Side-chain swaps in a minibinder against a DUF3775 domain-containing protein

The target was a DUF3775 domain-containing protein.

Target sequence: MLDISTYKIAQIILMARELDRAEGELRGFLENLTEEEAVSLVAVMWIGRDTFGPDELEDAKQTAREEASSPTADYLLGTPHLSDHLENGLDALGLSASDDEDDLVRGG

Starting binder sequence: SPEKKQQLKELKEKLLNAYPNMPDFLRILLIYIVKVGEQGKFQEALKRMKAREQVFKNHPEIFEMILSKLEEVING

Co-folded model of the target and the binder:
Amino acid sequence: MLDISTYKIAQIILMARELDRAEGELRGFLENLTEEEAVSLVAVMWIGRDTFGPDELEDAKQTAREEASSPTADYLLGTPHLSDHLENGLDALGLSASDDEDDLVRGG
Amino acid sequence: SPEKKQQLKELKEKLLNAYPNMPDFLRILLIYIVKVGEQGKFQEALKRMKAREQVFKNHPEIFEMILSKLEEVING
């Protein structure tokens, strides 16, 4: 089960596309996630980069809990192509952030 | 068997020691594959490794060491 909303993932995707401008905002957003939200977010990213399959979501989450060696914000901000991985991970899980991204761009 | 599970654990430790700068996504995948094997699911671990050959494209030697050990464990 995914313990982070697709709306929050959409916010992260949009900020990650604009890192030149939004890095501080994204770092703050990531730092305020709950532990279970952060674990779910990392698992979605790993699925999107094909480290885990979509049928392995709970295994990916448990691996993220057990293998955390640095703050989630540092890890994710150091990850190239983060927004693509998150979008691909959602697609693989049969989910989408597209409607939420559209709402965020239009202001609401 | 306990012996087969121990062989996978030893391979994991050997690879982590031999490649201290292993990219994080490879380290994570190695840990996960060994965890699947420690559950006795050796064929499943092999299938998952084969599916992720492209993930190891810059470290084919690591891919082959893991794959070879899984095949050895399954066939022994």
């Amino acid at each position: 089960m995914l313990d982070i909303s697709t709306y929050k993932i959409a916010q992260i995707i949009l900020m990650a596309r604009e890192l030149d401008r939004a890095e501080g905002e994204l770092r703050g957003f990531l730092e305020n996630l709950t532990e279970e939200e952060a674990v779910s977010l990392v698992a979605v990213m790993w699925i999107g980069r094909d480290t885990f399959g979509p049928d392995e979501l709970e295994d990916a989450k448990q691996t993220a809990r057990e293998e955390a060696s640095s703050p989630t914000a540092d890890y994710l901000l150091g990850t190239p192509h983060l927004s693509d991985h998150l979008e691909n991970g959602l697609d693989a899980l049969g989910l989408s952030a597209s409607d939420d991204e559209d709402d965020l761009v239009r202001g609401g | 068997s306990p012996e087969k599970k121990q062989q996978l654990k030893e391979l994991k430790e050997k690879l982590l020691n031999a490649y201290p700068n292993m990219p994080d996504f490879l380290r994570i995948l190695l840990i996960y594959i060994v965890k699947v094997g420690e559950q006795g699911k050796f064929q499943e671990a092999l299938k998952r490794m084969k599916a992720r050959e492209q993930v190891f494209k810059n470290h084919p030697e690591i891919f082959e060491m893991i794959l070879s050990k899984l095949e050895e464990v399954i066939n022994g």

All structures and outcomes described here came from computation, and none was measured.

The first variant, M49→Q in helix 3 of the binder, was computed to be strongly unfavorable relative to the starting design. M49 had made no lasting contact with the target, yet with glutamine there the binder could not be placed reliably. The contacts did not explain this, although the methionine may have supported the binder's own fold. The starting sequence remained the working design.

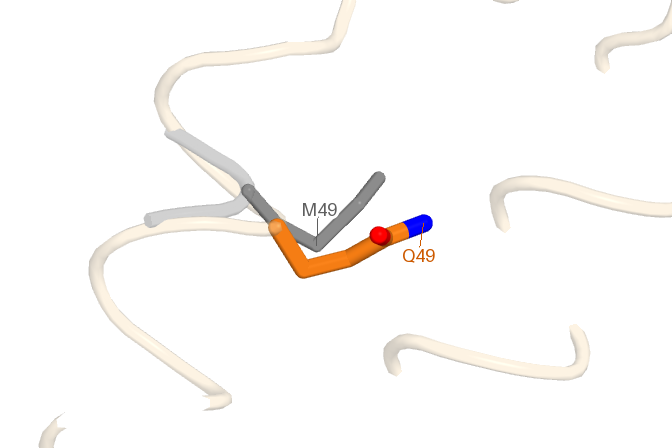
The binder swap M49→Q, with no target residue near enough to be drawn; close-ups show the old side chain in gray, the new one in orange and any target residues in blue. Dashes in these pictures mark polar contacts in a single prediction; only those that persist from model to model count as bonds in the text.

The swap I28→S, in helix 2, was also computed to be highly unfavorable and was dropped. I28 had rested against target W46, T51 and F52, whereas the serine variant had no dependable binding arrangement. Serine is small and polar, and it probably could not cover this largely aromatic patch as a branched hydrocarbon did.

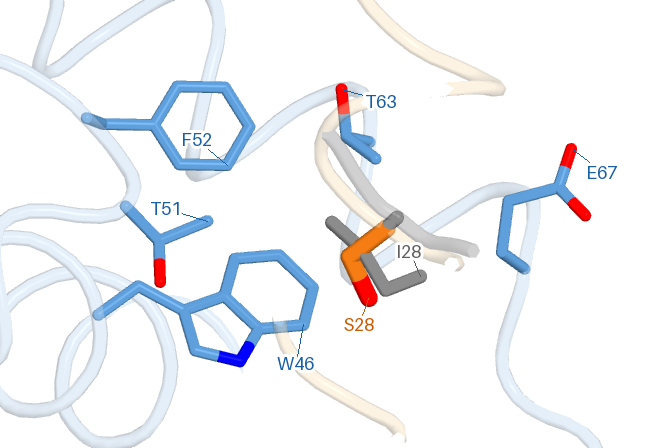
The binder swap I28→S, with target W46, T51, F52, T63 and E67.

In helix 4, V55→A was computed to be about neutral and was not kept. Valine had only grazed target D50, and alanine made no persistent contact, so trimming this side chain seemed to remove little of value.

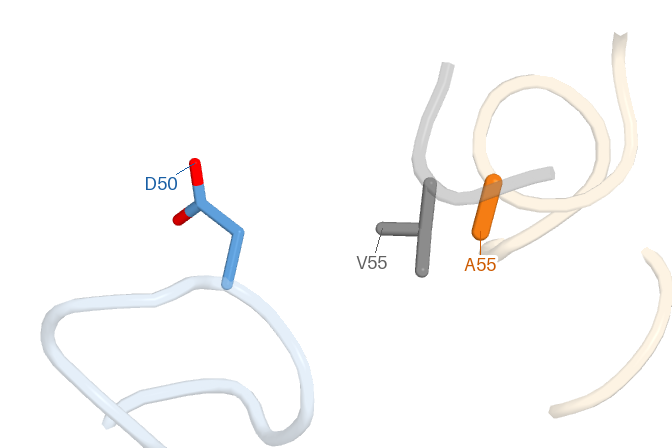
The binder swap V55→A, with target D50.

F25→I, in helix 2, likewise made little computed difference, and the working design kept F25. Phenylalanine had lain against target R49, and isoleucine preserved that contact while also reaching target T51. An aromatic ring therefore appeared unnecessary for packing against the arginine.

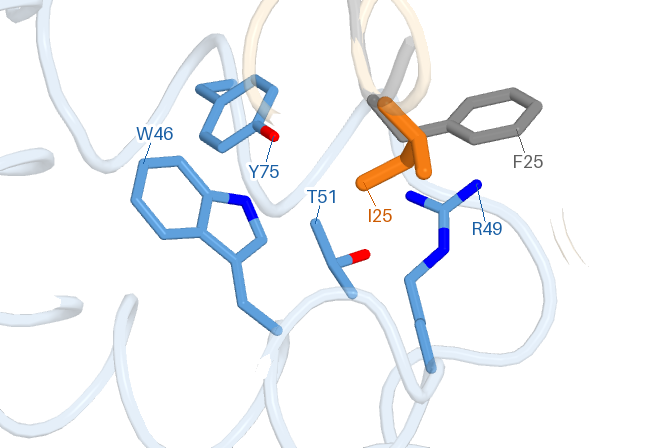
The binder swap F25→I, with target W46, R49, T51 and Y75.

The variant R52→Y, in the loop between helices 3 and 4, was computed to be unfavorable by a wide margin and was discarded. R52 had formed a salt bridge with target E56, hydrogen-bonded to the backbone of target T51 and leaned on target F52. With tyrosine, no trustworthy complex was obtained. Tyrosine can pack and donate a hydrogen bond, but it lacks the positive charge that probably suited this acidic part of the target.

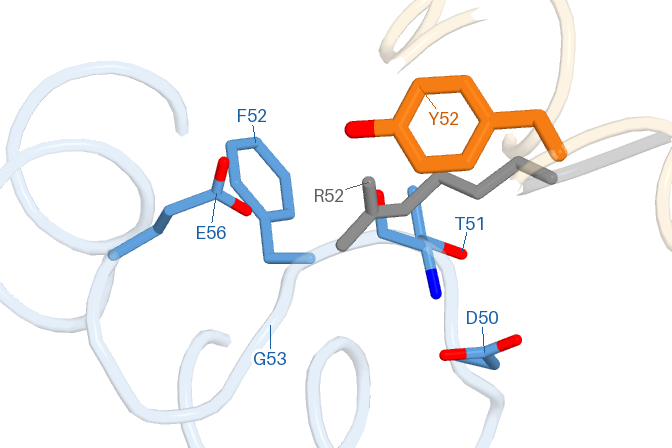
The binder swap R52→Y, overlaid on the earlier design's pose, with target D50, T51, F52, G53 and E56.

K47→A in helix 3 and E53→K in helix 4 were introduced together, and the pair was computed to be favorable. Neither position held a stable contact with the target before or after, and elsewhere binder R48 lost its salt bridge to target D59, so the contacts did not account for the gain. Replacing an acid with a base near an acidic surface may have helped, but neither swap was tested alone. Both were carried into the working design.

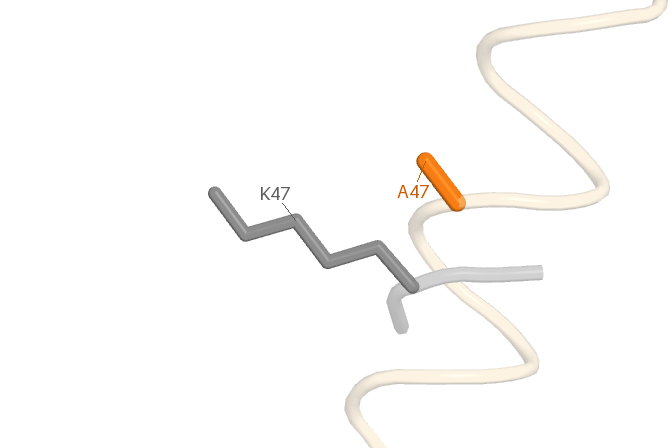
The binder swap K47→A, with no target residue near enough to be drawn.

A variant combining R27→H and Y32→R, both in helix 2, was computed to be strongly unfavorable against this new working design and was set aside. R27 had only brushed target E67, while Y32 had packed against target F52, E56 and D59 and hydrogen-bonded to the acidic side chains. The variant had no reliable placement on the target. Loss of the tyrosine was the more obvious suspect, since arginine might complement the acids without reproducing the ring's fit, but the effects of the swaps could not be separated.

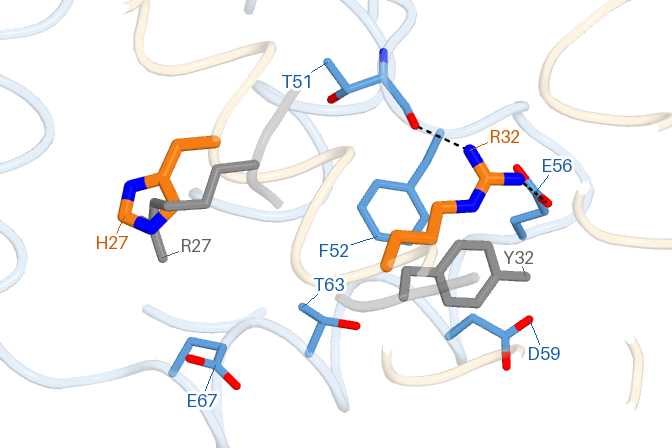
The binder swaps Y32→R and R27→H, with target T51, F52, E56, D59, T63 and E67.

Pairing R27→H with R52→M was also computed to be very unfavorable, and neither swap was kept. In the working design, R27 made glancing contact with target E67, and R52 engaged the target's T51 backbone and E56 carboxylate. The variant's position on the target was left uncertain. Methionine is long and flexible like arginine but cannot replace those polar interactions, which offered a plausible explanation, although R27→H may have contributed.

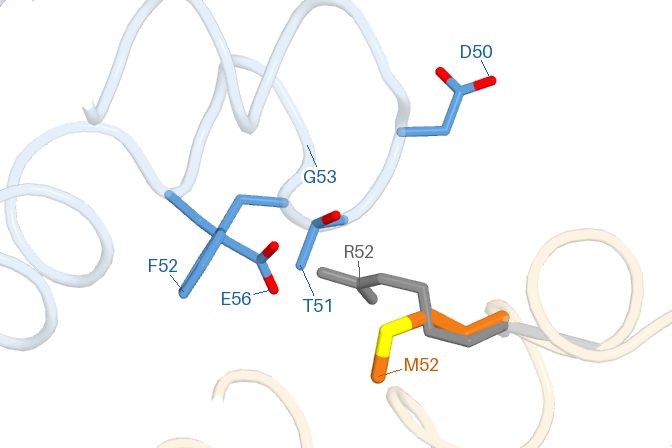
The binder swap R52→M, overlaid on the earlier design's pose, with target D50, T51, F52, G53 and E56.

The swap F56→K, in helix 4, was computed to be strongly favorable. Neither side chain touched the target consistently, but contacts shifted elsewhere. Binder R52 gained packing and a salt bridge with target D50, and binder R48 recovered its salt bridge to target D59. Hydrogen bonds were lost between binder Y32 and target E56, and between R52 and the target's T51 backbone. The benefit seemed indirect, perhaps arising from added positive charge or from a change in how the neighboring loop sat. K56 became part of the working design.

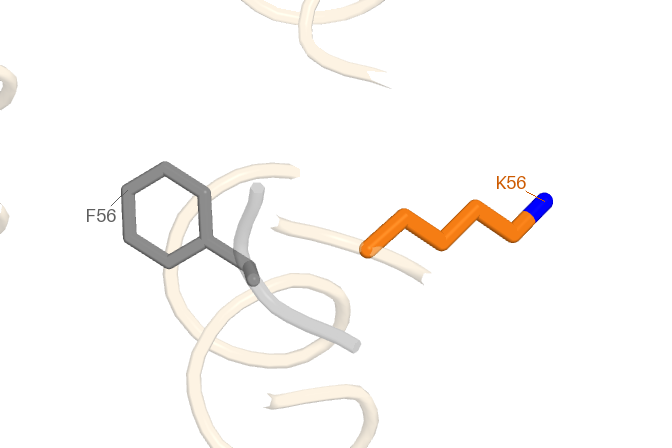
The binder swap F56→K, with no target residue near enough to be drawn.

On that background, F25→Q in helix 2 was computed to be favorable. Glutamine still lay against target R49, as phenylalanine had, and added a hydrogen bond to its backbone. The adjacent binder residue D24 also gained a salt bridge to R49, while binder I28 lost contact with target E67 and the backbone of binder V55 lost a hydrogen bond to target D50. A slimmer, polar side chain may have made it easier for the target arginine to pair with D24. The swap was carried forward.

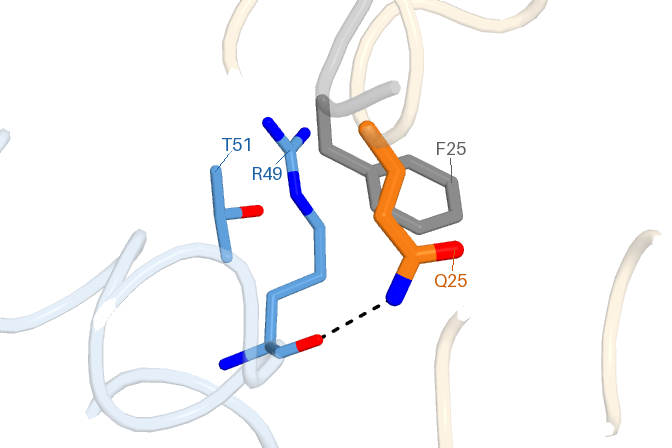
The binder swap F25→Q, with target R49 and T51.

When R52→Y was tried on the updated working design, it was again computed to be strongly unfavorable. By then R52 lay across target D50, T51 and F52, hydrogen-bonded to the D50 backbone and formed salt bridges with D50 and E56. Tyrosine reached only T51, through packing and a backbone hydrogen bond. Binder Y32 also lost its packing against target E56, and binder K35 and R48 lost salt bridges to target E67 and D59, respectively. A new salt bridge from binder R27 to target E67 and packing of K35 against target E66 evidently did not compensate, and arginine was retained.

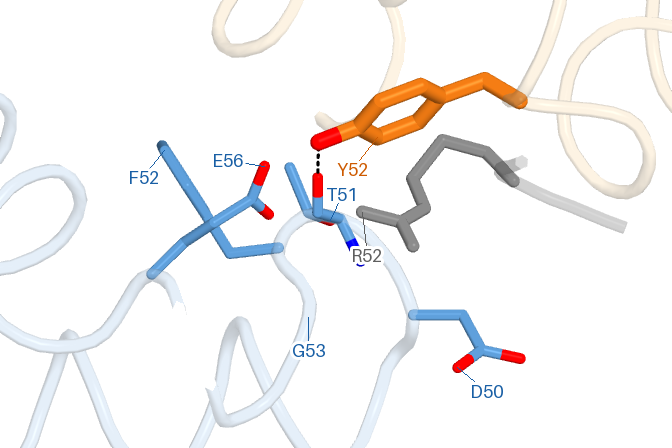
The binder swap R52→Y, with target D50, T51, F52, G53 and E56.

Q25→N was computed to be essentially neutral, and glutamine stayed in the working design. The shorter asparagine still touched target R49 but made no hydrogen bond to its backbone. This suggested that the advantage of glutamine owed more to modest size and polarity than to that particular bond.

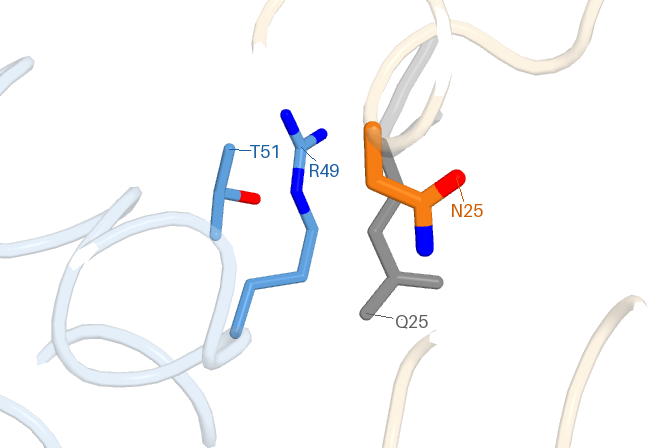
The binder swap Q25→N, with target R49 and T51.

The loop swap R52→L was computed to be highly unfavorable and was rejected. Leucine only skimmed target D50 and T51, and the arginine's salt bridges to target D50 and E56 were gone. Contacts of binder R27, Y32 and K35 shifted as they had with tyrosine, and the backbone of binder K53 lost its hydrogen bond to target D50. Every uncharged replacement tried at binder position 52 had fared poorly, consistent with a need for a long, positive side chain between the target's acids.

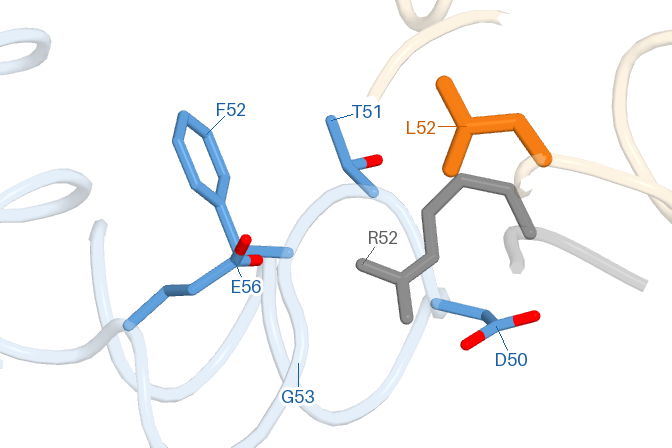
The binder swap R52→L, with target D50, T51, F52, G53 and E56.

For D24→E in helix 2, the computed effect was negligible, and the swap was not adopted. Glutamate reproduced the aspartate's salt bridge to target R49, along with its hydrogen bond and packing with target Y75. Binder Y32 regained a hydrogen bond to target E56 without evident benefit. The site appeared to accept a carboxylate at either length.

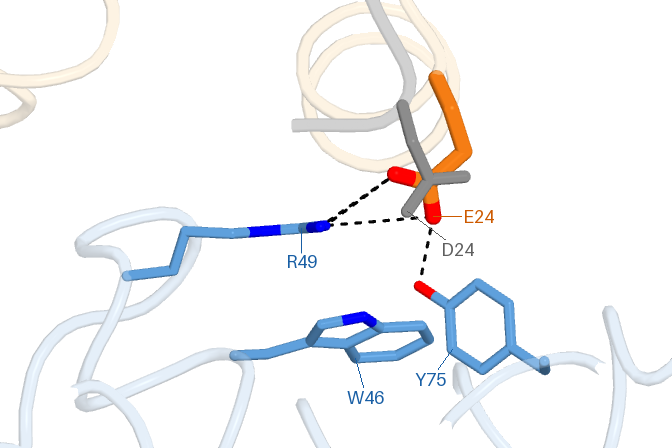
The binder swap D24→E, with target W46, R49 and Y75.

I28→V was computed to be neutral as well, leaving the working design unchanged. Valine sat against target W46, T51 and F52 just as isoleucine had, although binder K35 lost its salt bridge to target E67. Set beside the serine result, this implied that the patch tolerated a slightly smaller side chain provided it stayed hydrophobic.

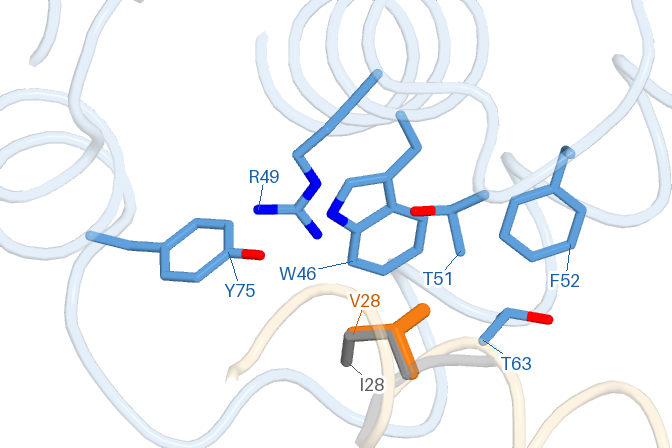
The binder swap I28→V, with target W46, R49, T51, F52, T63 and Y75.

The variant Q25→W was computed to be unfavorable by a large margin and was not kept. Tryptophan remained against target R49 but lacked the glutamine's hydrogen bond to its backbone, and binder D24 lost its salt bridge to that arginine. Binder I28 exchanged contact with target T51 for target E67, and binder R52 no longer packed against target D50. Because phenylalanine and isoleucine had been tolerated earlier, and asparagine had managed without the hydrogen bond, the bulk of the indole was the likeliest cause.

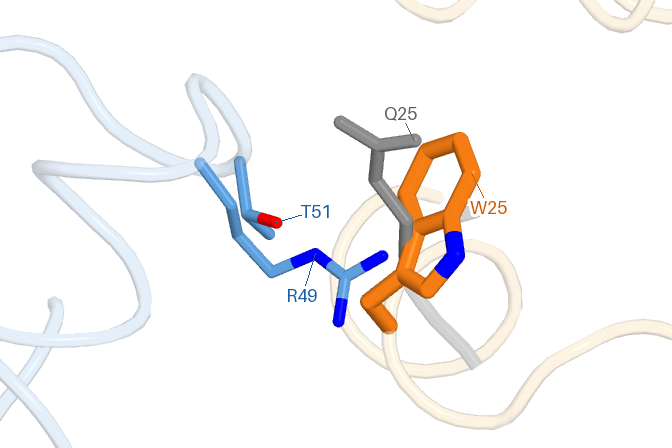
The binder swap Q25→W, with target R49 and T51.

Together, I28→K in helix 2 and V55→E in helix 4 were computed to be strongly unfavorable, and both were dropped. I28 had covered target W46, T51 and F52, and V55 had lightly touched target R49, D50 and T51, but the variant yielded no convincing complex. Lysine would have put a charge on the aromatic patch, and glutamate might have been repelled by target D50. Either or both could have been responsible.

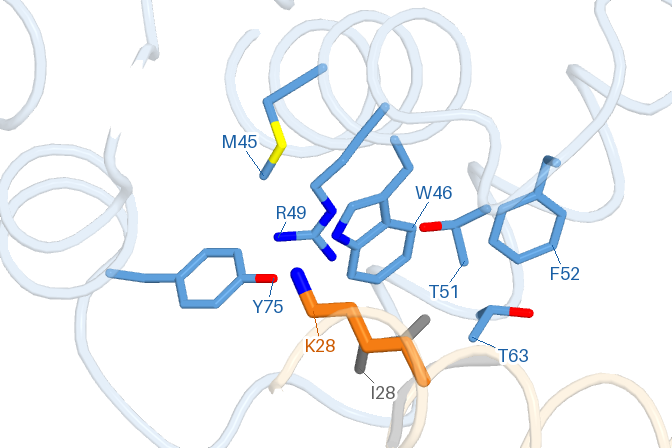
The binder swap I28→K, overlaid on the earlier design's pose, with target M45, W46, R49, T51, F52, T63 and Y75.

The best design overall carried F25→Q, K47→A, E53→K and F56→K. It was computed to be far more favorable than the starting design, and its interface was predicted with confidence.

Final binder sequence: SPEKKQQLKELKEKLLNAYPNMPDQLRILLIYIVKVGEQGKFQEALARMKARKQVKKNHPEIFEMILSKLEEVING

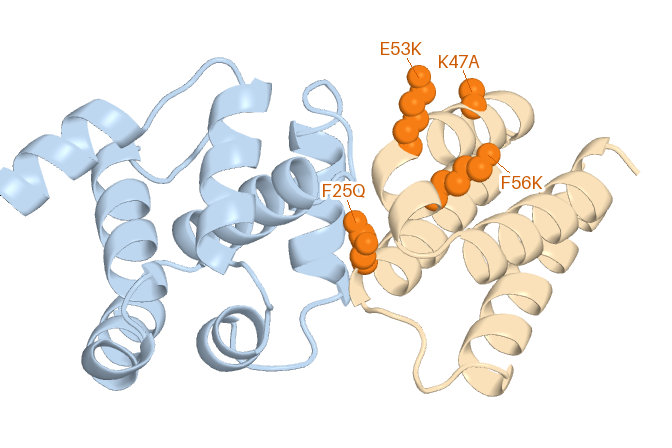
The whole final complex, with the target in pale blue, the binder in pale orange and the side chains that differ from the start as orange spheres.

Against this target, the predictions favored a small hydrophobic center surrounded by polar and mostly positive side chains. Binder position 28 called for a branched hydrophobic residue, isoleucine or valine, against target W46, T51 and F52. Binder position 52 called for arginine, linking target D50 and E56. Beside target R49, either acid served at binder position 24, where it also engaged target Y75, and glutamine or asparagine did best at position 25.

The rest of the modelled interface was not tested by isolated swaps. Binder Y32 lay against target F52, E56 and D59, binder I31 met target E67, and the backbones of binder K53 and Q54 hydrogen-bonded to target D50. Binder K35 paired with target E66 and E67, and binder R48 with target E56 and D59. Away from direct contact, the predictions preferred lysine to phenylalanine at binder position 56 and methionine to glutamine at position 49. At the interface, they disfavored uncharged replacements for binder R52, serine at position 28 and tryptophan at position 25. With less certainty, because the swaps came in pairs, they also argued against replacing binder Y32 with arginine or placing lysine at position 28.